A minibinder against a DNA N-6-adenine-methyltransferase

The target was a DNA N-6-adenine-methyltransferase from Circular genetic element sp.

Target sequence: MSKKDYPRRALGSDDYPSDEWILEMFKGWFDPCPLVPKDELVSNGLNIDWWDKRHIYVNPPYSEPHLWVEKALNELFKANMEGKPYTCVMLLKHDSSTRWFRALHEAGAHLMLISERLSFQTGSPAAFPSLMAVITNASQ

Starting binder sequence: MKYKIEDGKVINTEKGEPVKVNPNVTEEQLRLALQAYLEFVEMHKEFIKNLKSDNTIIITVTDKDGKKYSVKFEIDKDANIKEITIEEL

The two are predicted to dock like this:
């Protein structure tokens, strides 16, 4: 099976496959959290480098979003130290009451609060609103 | 420019309609906010093209003295600004 075009399938209750229009918009971007399971790999995007990938799109597991937000921000710091362009787009549940939301806000991420409920390829709107966060050193 | 500042108010020049702004906002803050919004729209134009309803955008801006502000934009599906809220971060 080719890794360039991963199948988009729901793998479990903590896996929310991005809506197809979102996937098309970020086609070709680095995905540290692919949905296709690898029996031979303990796939954990938290343990690999993002800082040197320039364009990252991540729809992480929603059980521990703070880990993924912290990782994305740490990778921005590394990109800045290395003088590398870095844009990471994260698709998250919208929840402004959390510490990780405040971390994104204080770091100057661009925050888009999506009013329309995404389906995550289930055919029905999700019970929660979505947030698209853009963590980048490319603006100004 | 699509938006102009007139007597402390922001006007959408294409629609001839005012944009709601919270009180006590300076002209400099409004210019920073509008510039940041235009840059945001250019950076994310594919996302903007896919809007189907009203949305909220939050951007951080920094003034000439280094003071940071959170700017919240309420926008319609065509990315027209309906309301700007500027608060110190």
């Amino acid at each position: 099976m080719s890794k360039k075009d991963y199948p988009r399938r729901a793998l479990g209750s903590d896996d929310y496959p991005s809506d197809e229009w979102i996937l098309e918009m970020f086609k070709g971007w680095f995905d540290p959290c692919p949905l296709v399971p690898k029996d031979e790999l303990v796939s954990n995007g938290l343990n690999i480098d993002w800082w040197d990938k320039r364009h990252i799109y991540v729809n992480p597991p929603y059980s521990e979003p703070h880990l993924w937000v912290e990782k994305a921000l740490n990778e921005l710091f590394k990109a800045n130290m290395e003088g590398k362009p870095y844009t990471c787009v994260m698709l998250l549940k919208h929840d402004s009451s959390t510490r990780w939301f405040r971390a994104l806000h204080e770091a100057g991420a661009h925050l888009m609060l999506i009013s329309e409920r995404l389906s995550f390829q289930t055919g029905s709107p999700a019970a929660f609103p979505s947030l698209m966060a853009v963590i980048t050193n490319a603006s100004q | 420019m699509k938006y102009k500042i007139e007597d402390g108010k922001v006007i959408n020049t294409e629609k001839g309609e005012p944009v709601k702004v919270n009180p006590n906002v300076t002209e400099e803050q409004l210019r920073l906010a509008l510039q940041a919004y235009l840059e945001f729209v250019e950076m994310h134009k594919e996302f903007i093209k896919n809007l189907k309803s009203d949305n909220t955008i939050i951007i951080t801006v920094t003034d000439k003295d280094g003071k940071k502000y959170s700017v919240k934009f309420e926008i319609d599906k065509d990315a027209n600004i309906k309301e700007i809220t500027i608060e110190e971060l």

All structures and changes in binding were computed predictions, not measurements.

The first candidate carried two substitutions in the binder, I to M at position 57 and L to A at position 89, and in predicted binding it underperformed the starting design. On the binder's fourth strand, M57 lay against the target's M112 as isoleucine had. At the end of the chain, alanine lost the contact that leucine had made with the target's H105. Either substitution could have been responsible.

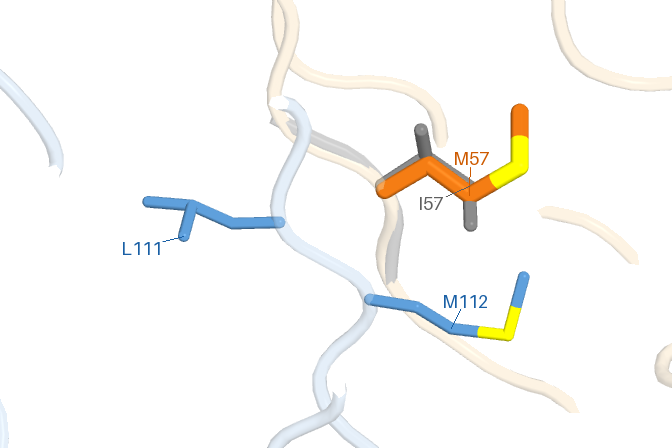
I to M at position 57 beside the target's L111 and M112, with the old side chain gray, the new one orange and target residues blue. Dashes in these pictures mark polar contacts in a single prediction; the discussion ignores those that don't recur across predictions.

Upon substitution of H to Q at position 44 and I to T at position 58, the modelled complex formed far less readily. H44, on the first helix, had rested on the target's V134, while I58 had both packed against the target's L111 and hydrogen-bonded to it, backbone to backbone. The candidate could not be placed reliably on the target. Polar replacements may have suited these hydrophobic partners poorly, but their effects were not separated.

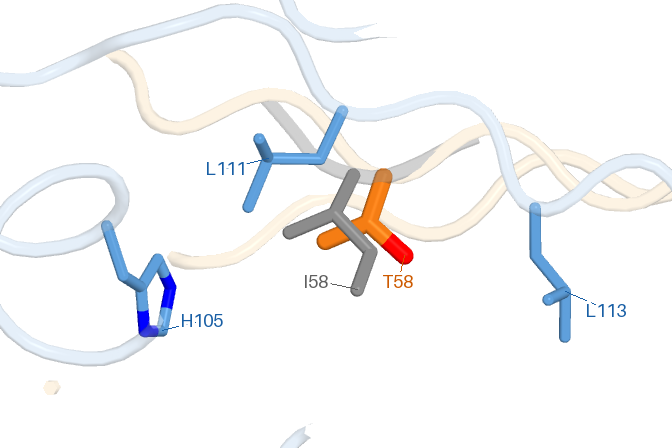
I to T at position 58, with the target's H105, L111 and L113.

In the model, T to A at position 56 appeared to leave the binder worse at binding. Alanine kept both the backbone hydrogen bond and the packing with the target's L113, so the contacts did not explain the decline. Threonine's branched side chain favors a strand conformation and may have steadied the pairing.

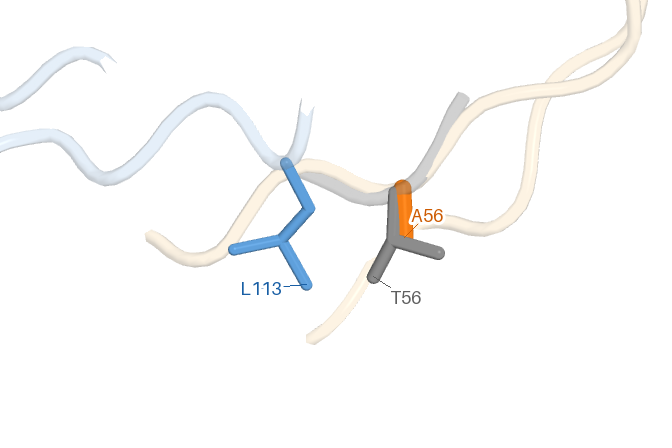
T to A at position 56, with the target's L113.

The binder was next modified by I to V at position 5, and its predicted affinity held steady. Neither residue had a lasting contact with the target from this site on the first strand. The starting sequence remained the working design.

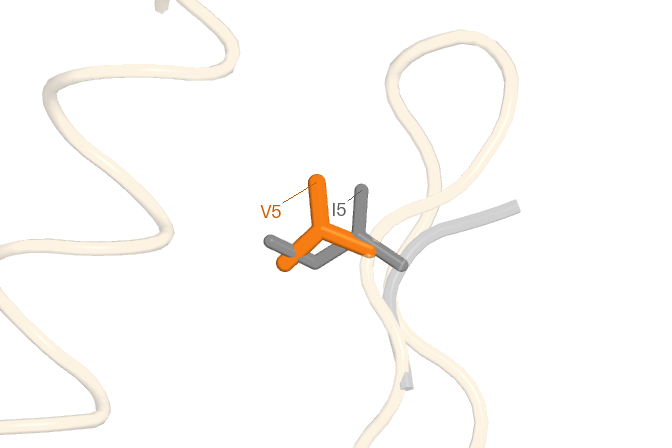
I to V at position 5, with no target residue close enough to be drawn.

Introducing I to V at position 57 left predicted binding intact. The shorter valine only grazed the target's L111 and M112, giving up isoleucine's firmer contact with M112, while the binder's N55 gained a hydrogen bond to the backbone of the target's S115. The site seemed to tolerate a smaller branched residue, though valine was not retained.

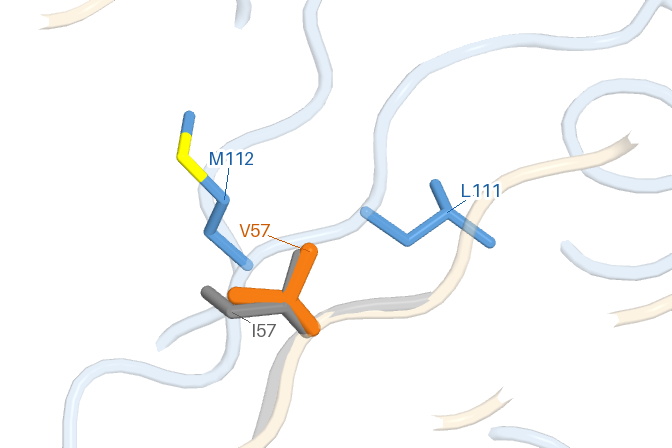
I to V at position 57, with the target's L111 and M112.

Modelling suggested that, with N to V at position 55 and I to K at position 59, the binder retained its affinity. Valine, like asparagine, merely brushed the target from M112 to S115. Lysine packed against the target's H110, which isoleucine had hardly reached, and hydrogen-bonded to the backbone of G108. The binder also shifted, trading some helix contacts for others, and gains and losses may have cancelled. Neither substitution was kept.

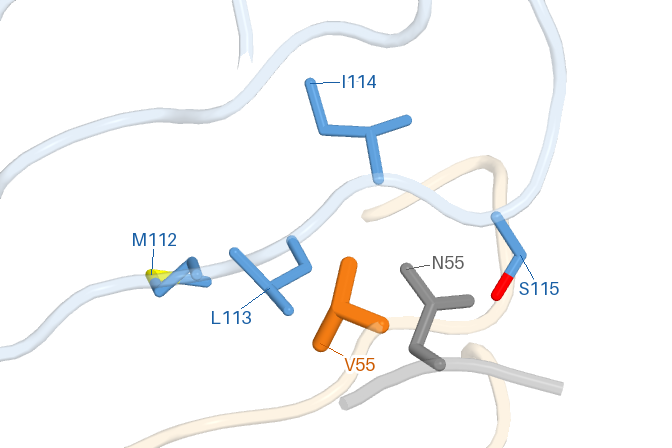
N to V at position 55, with the target's M112, L113, I114 and S115.

The candidate with F to L at position 47 fell short of the working design in predicted binding. From the first helix, phenylalanine had pressed against the target's M25, M112 and M132. Leucine reached all of these and W21 as well, although the binder's L89 lost the target's H105. A flat aromatic ring probably fitted among the methionines better than a branched aliphatic chain.

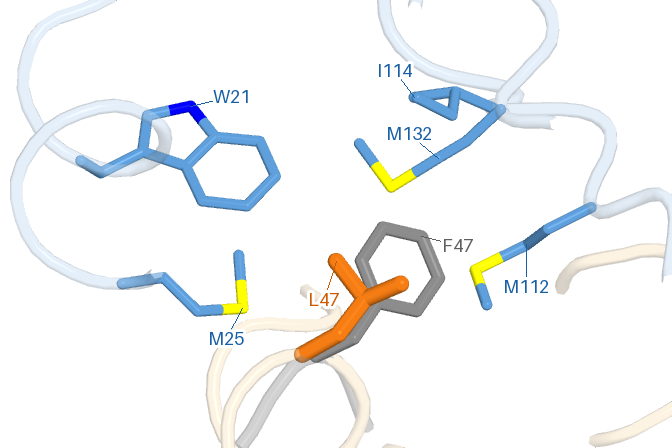
F to L at position 47, with the target's W21, M25, M112, I114 and M132.

Upon K to D at position 52, the modelled complex formed about as readily. Lysine in this loop had lain against the target's E116, whereas aspartate engaged it by a hydrogen bond involving the backbone. The binder's F47, I48 and L51 gained hydrophobic contacts, and its M43 lost one. A positive charge was apparently not essential here, and the working design stood.

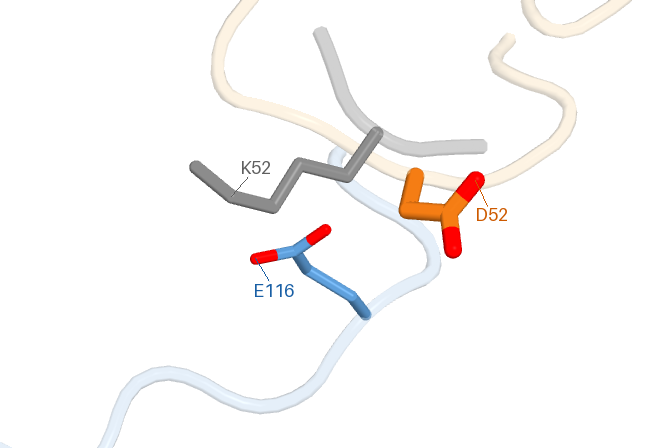
K to D at position 52, with the target's E116.

T to P at position 60 appeared, in the model, to make the binder worse at binding. Proline kept threonine's contact with the target's G108 and added H105, but the binder's F47 lost the target's M25. Proline has no backbone amide hydrogen and restricts the chain, which may have disturbed the fourth strand.

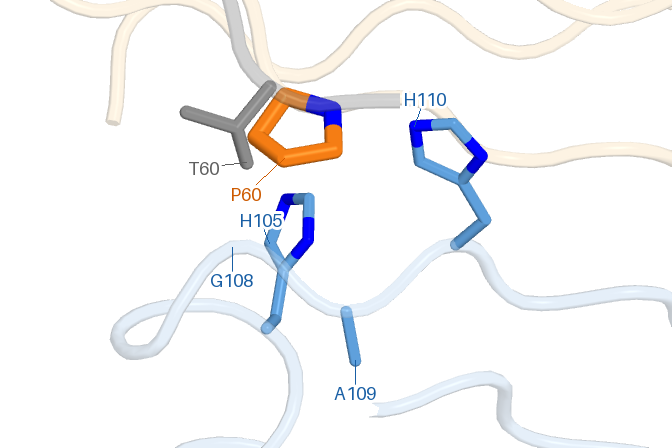
T to P at position 60, with the target's H105, G108, A109 and H110.

When the binder was modified by E to R at position 46, its predicted affinity fell sharply. Both side chains reached from the first helix to the target's M25. The charge was reversed, but the contacts offered no explanation for so large a loss.

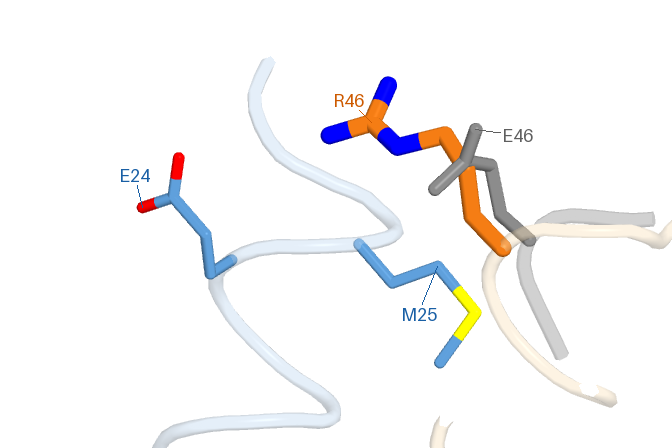
E to R at position 46, with the target's E24 and M25.

Introducing H to F at position 44 raised predicted binding. Histidine had packed only against the target's V134, whereas phenylalanine also reached M25, F26, V89 and M132. Further along the binder, F47, I48 and L51 gained contacts with the target's I22, M112 and W21, respectively, while M43, K52 and I58 lost some packing. The larger, nonpolar ring seemed to fill a hydrophobic patch that histidine had left partly uncovered. This candidate became the working design.

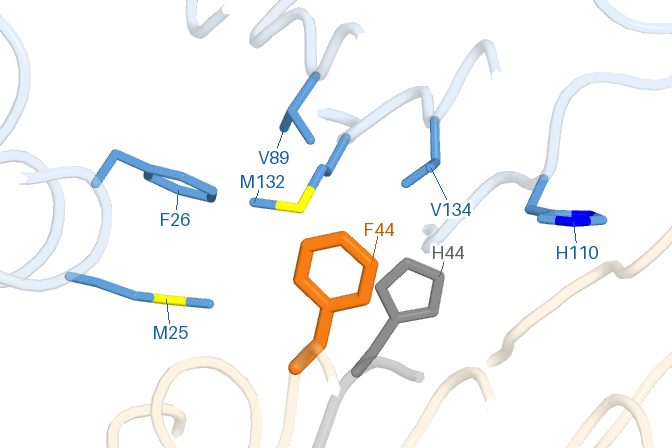
H to F at position 44, with the target's M25, F26, V89, H110, M132 and V134.

Modelling suggested that, upon F to I at position 47, the binder lost affinity relative to the new working design. Isoleucine kept the target's M25, M112 and M132 and gained F26, but gave up W21, I22 and I114, and the binder's F44 lost its own contact with F26. Together with the leucine result, this implied that hydrophobicity alone could not replace the ring.

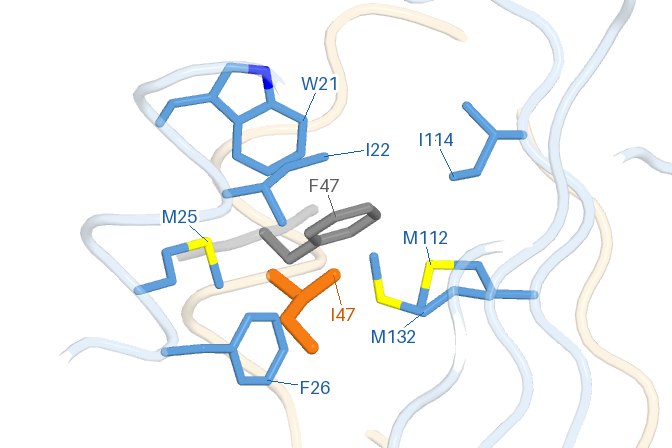
F to I at position 47, with the target's W21, I22, M25, F26, M112, I114 and M132.

The candidate with N to E at position 55 and K to N at position 68 greatly underperformed the working design in predicted binding. Glutamate kept asparagine's hydrogen bond to the backbone of the target's S115 and added further bonding and packing there. Position 68, on the fifth strand, had no stable target contact before or after. Meanwhile, the binder's F47 lost the target's I22 and M132, and its N50 lost W21. The loosened helix packing may have outweighed the polar gains, though neither substitution could be singled out.

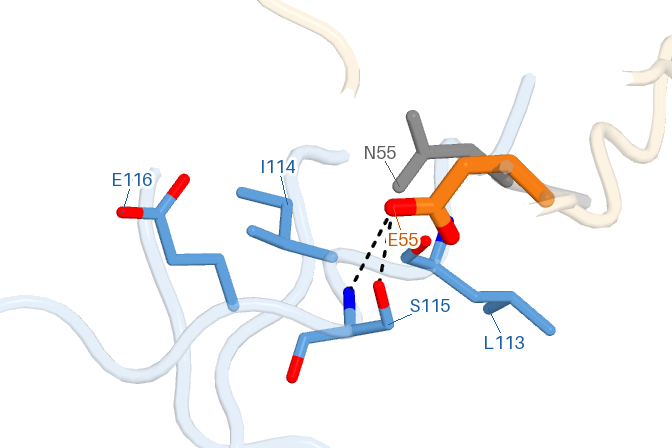
N to E at position 55, with the target's L113, I114, S115 and E116.

Upon L to I at position 34 and F to Y at position 44, the modelled complex formed more readily. Position 34, on the first helix, made no lasting target contact with either residue. Tyrosine kept the ring against the target's M25, F26, M132 and V134 but no longer packed on V89. Its place at the interface made it the likelier contributor, yet it was not tested alone and no new contact explained the gain. Both substitutions entered the working design.

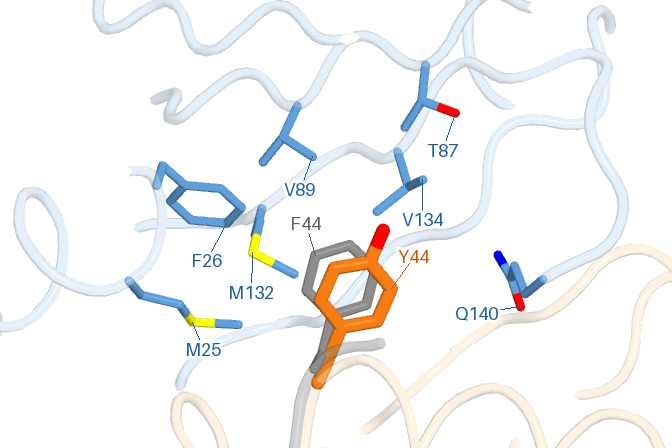
F to Y at position 44, with the target's M25, F26, T87, V89, M132, V134 and Q140.

In the model, T to D at position 60 left the binder worse at binding. In the working design, T60 now hydrogen-bonded to the backbone of the target's G108 and, through its own backbone, to H110. Aspartate kept only the packing against G108, and the binder's Y44 lost the target's F26. Like proline, aspartate is a poor strand former, and it apparently could not reproduce threonine's bonding geometry.

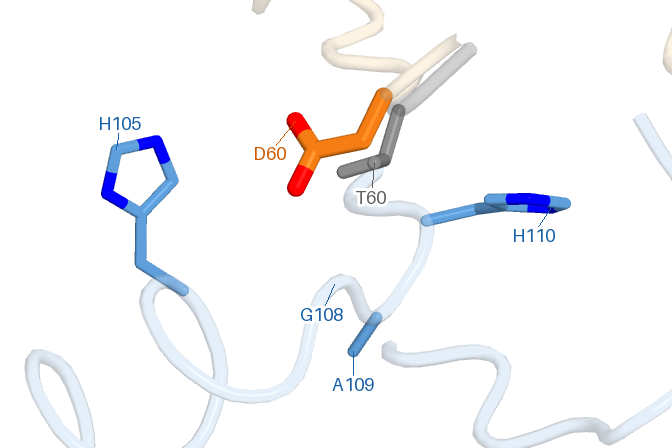
T to D at position 60, with the target's H105, G108, A109 and H110.

With the binder modified by I to L at position 59 and L to Q at position 89, its predicted affinity held steady. Leucine lay against the target's H110 as isoleucine had, and glutamine, like the leucine it replaced, only skimmed the target's H105. Both sites seemed tolerant, and neither substitution was carried forward.

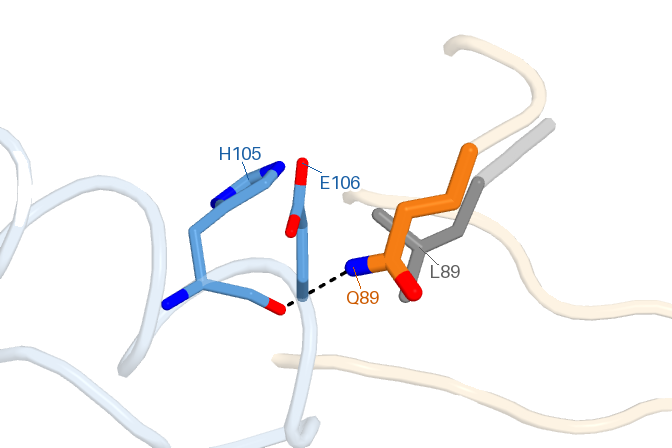
L to Q at position 89, with the target's H105 and E106.

The best design overall differed from the start by L to I at position 34 and H to Y at position 44, the latter reached by way of phenylalanine. It was predicted to bind better than the starting design, with a confidently modelled interface.

Final binder sequence: MKYKIEDGKVINTEKGEPVKVNPNVTEEQLRLAIQAYLEFVEMYKEFIKNLKSDNTIIITVTDKDGKKYSVKFEIDKDANIKEITIEEL

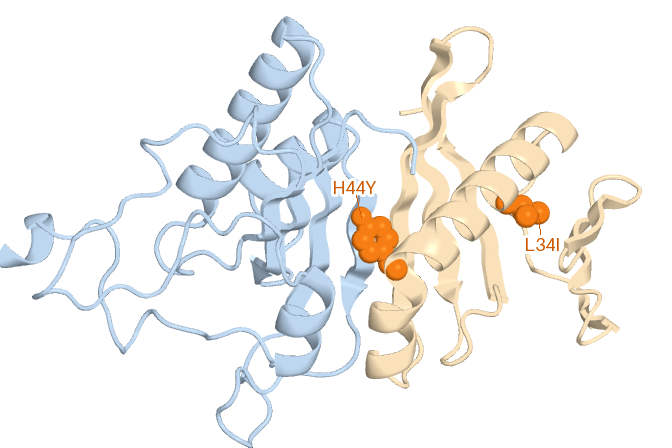
The whole final complex, with the target pale blue, the binder pale orange and the side chains that differ from the start as orange spheres.

The predictions favored a binder that covered the target's hydrophobic face with aromatic rings from its first helix. Position 44 was best served by tyrosine or phenylalanine against the target's M25, F26, M132 and V134, and position 47 by phenylalanine among W21, I22, M25, M112, I114 and M132. The binder's F40, I48 and L51 extended this nonpolar surface. Alongside it, the binder's T56 and I58 paired through their backbones with the target's L113 and L111, with a branched hydrophobic residue at 57 between them, while N55 and T60 added hydrogen bonds at either end.

The predictions disfavored leucine or isoleucine at binder position 47, arginine at 46, alanine at 56, and proline or aspartate at 60. Glutamine at 44 with threonine at 58, glutamate at 55 with asparagine at 68, and methionine at 57 with alanine at 89 were disfavored as pairs. Positions 5, 52 and 59 offered more latitude. Overall, the models favored keeping the aromatic packing and strand pairing intact over adding polar contacts at their edges.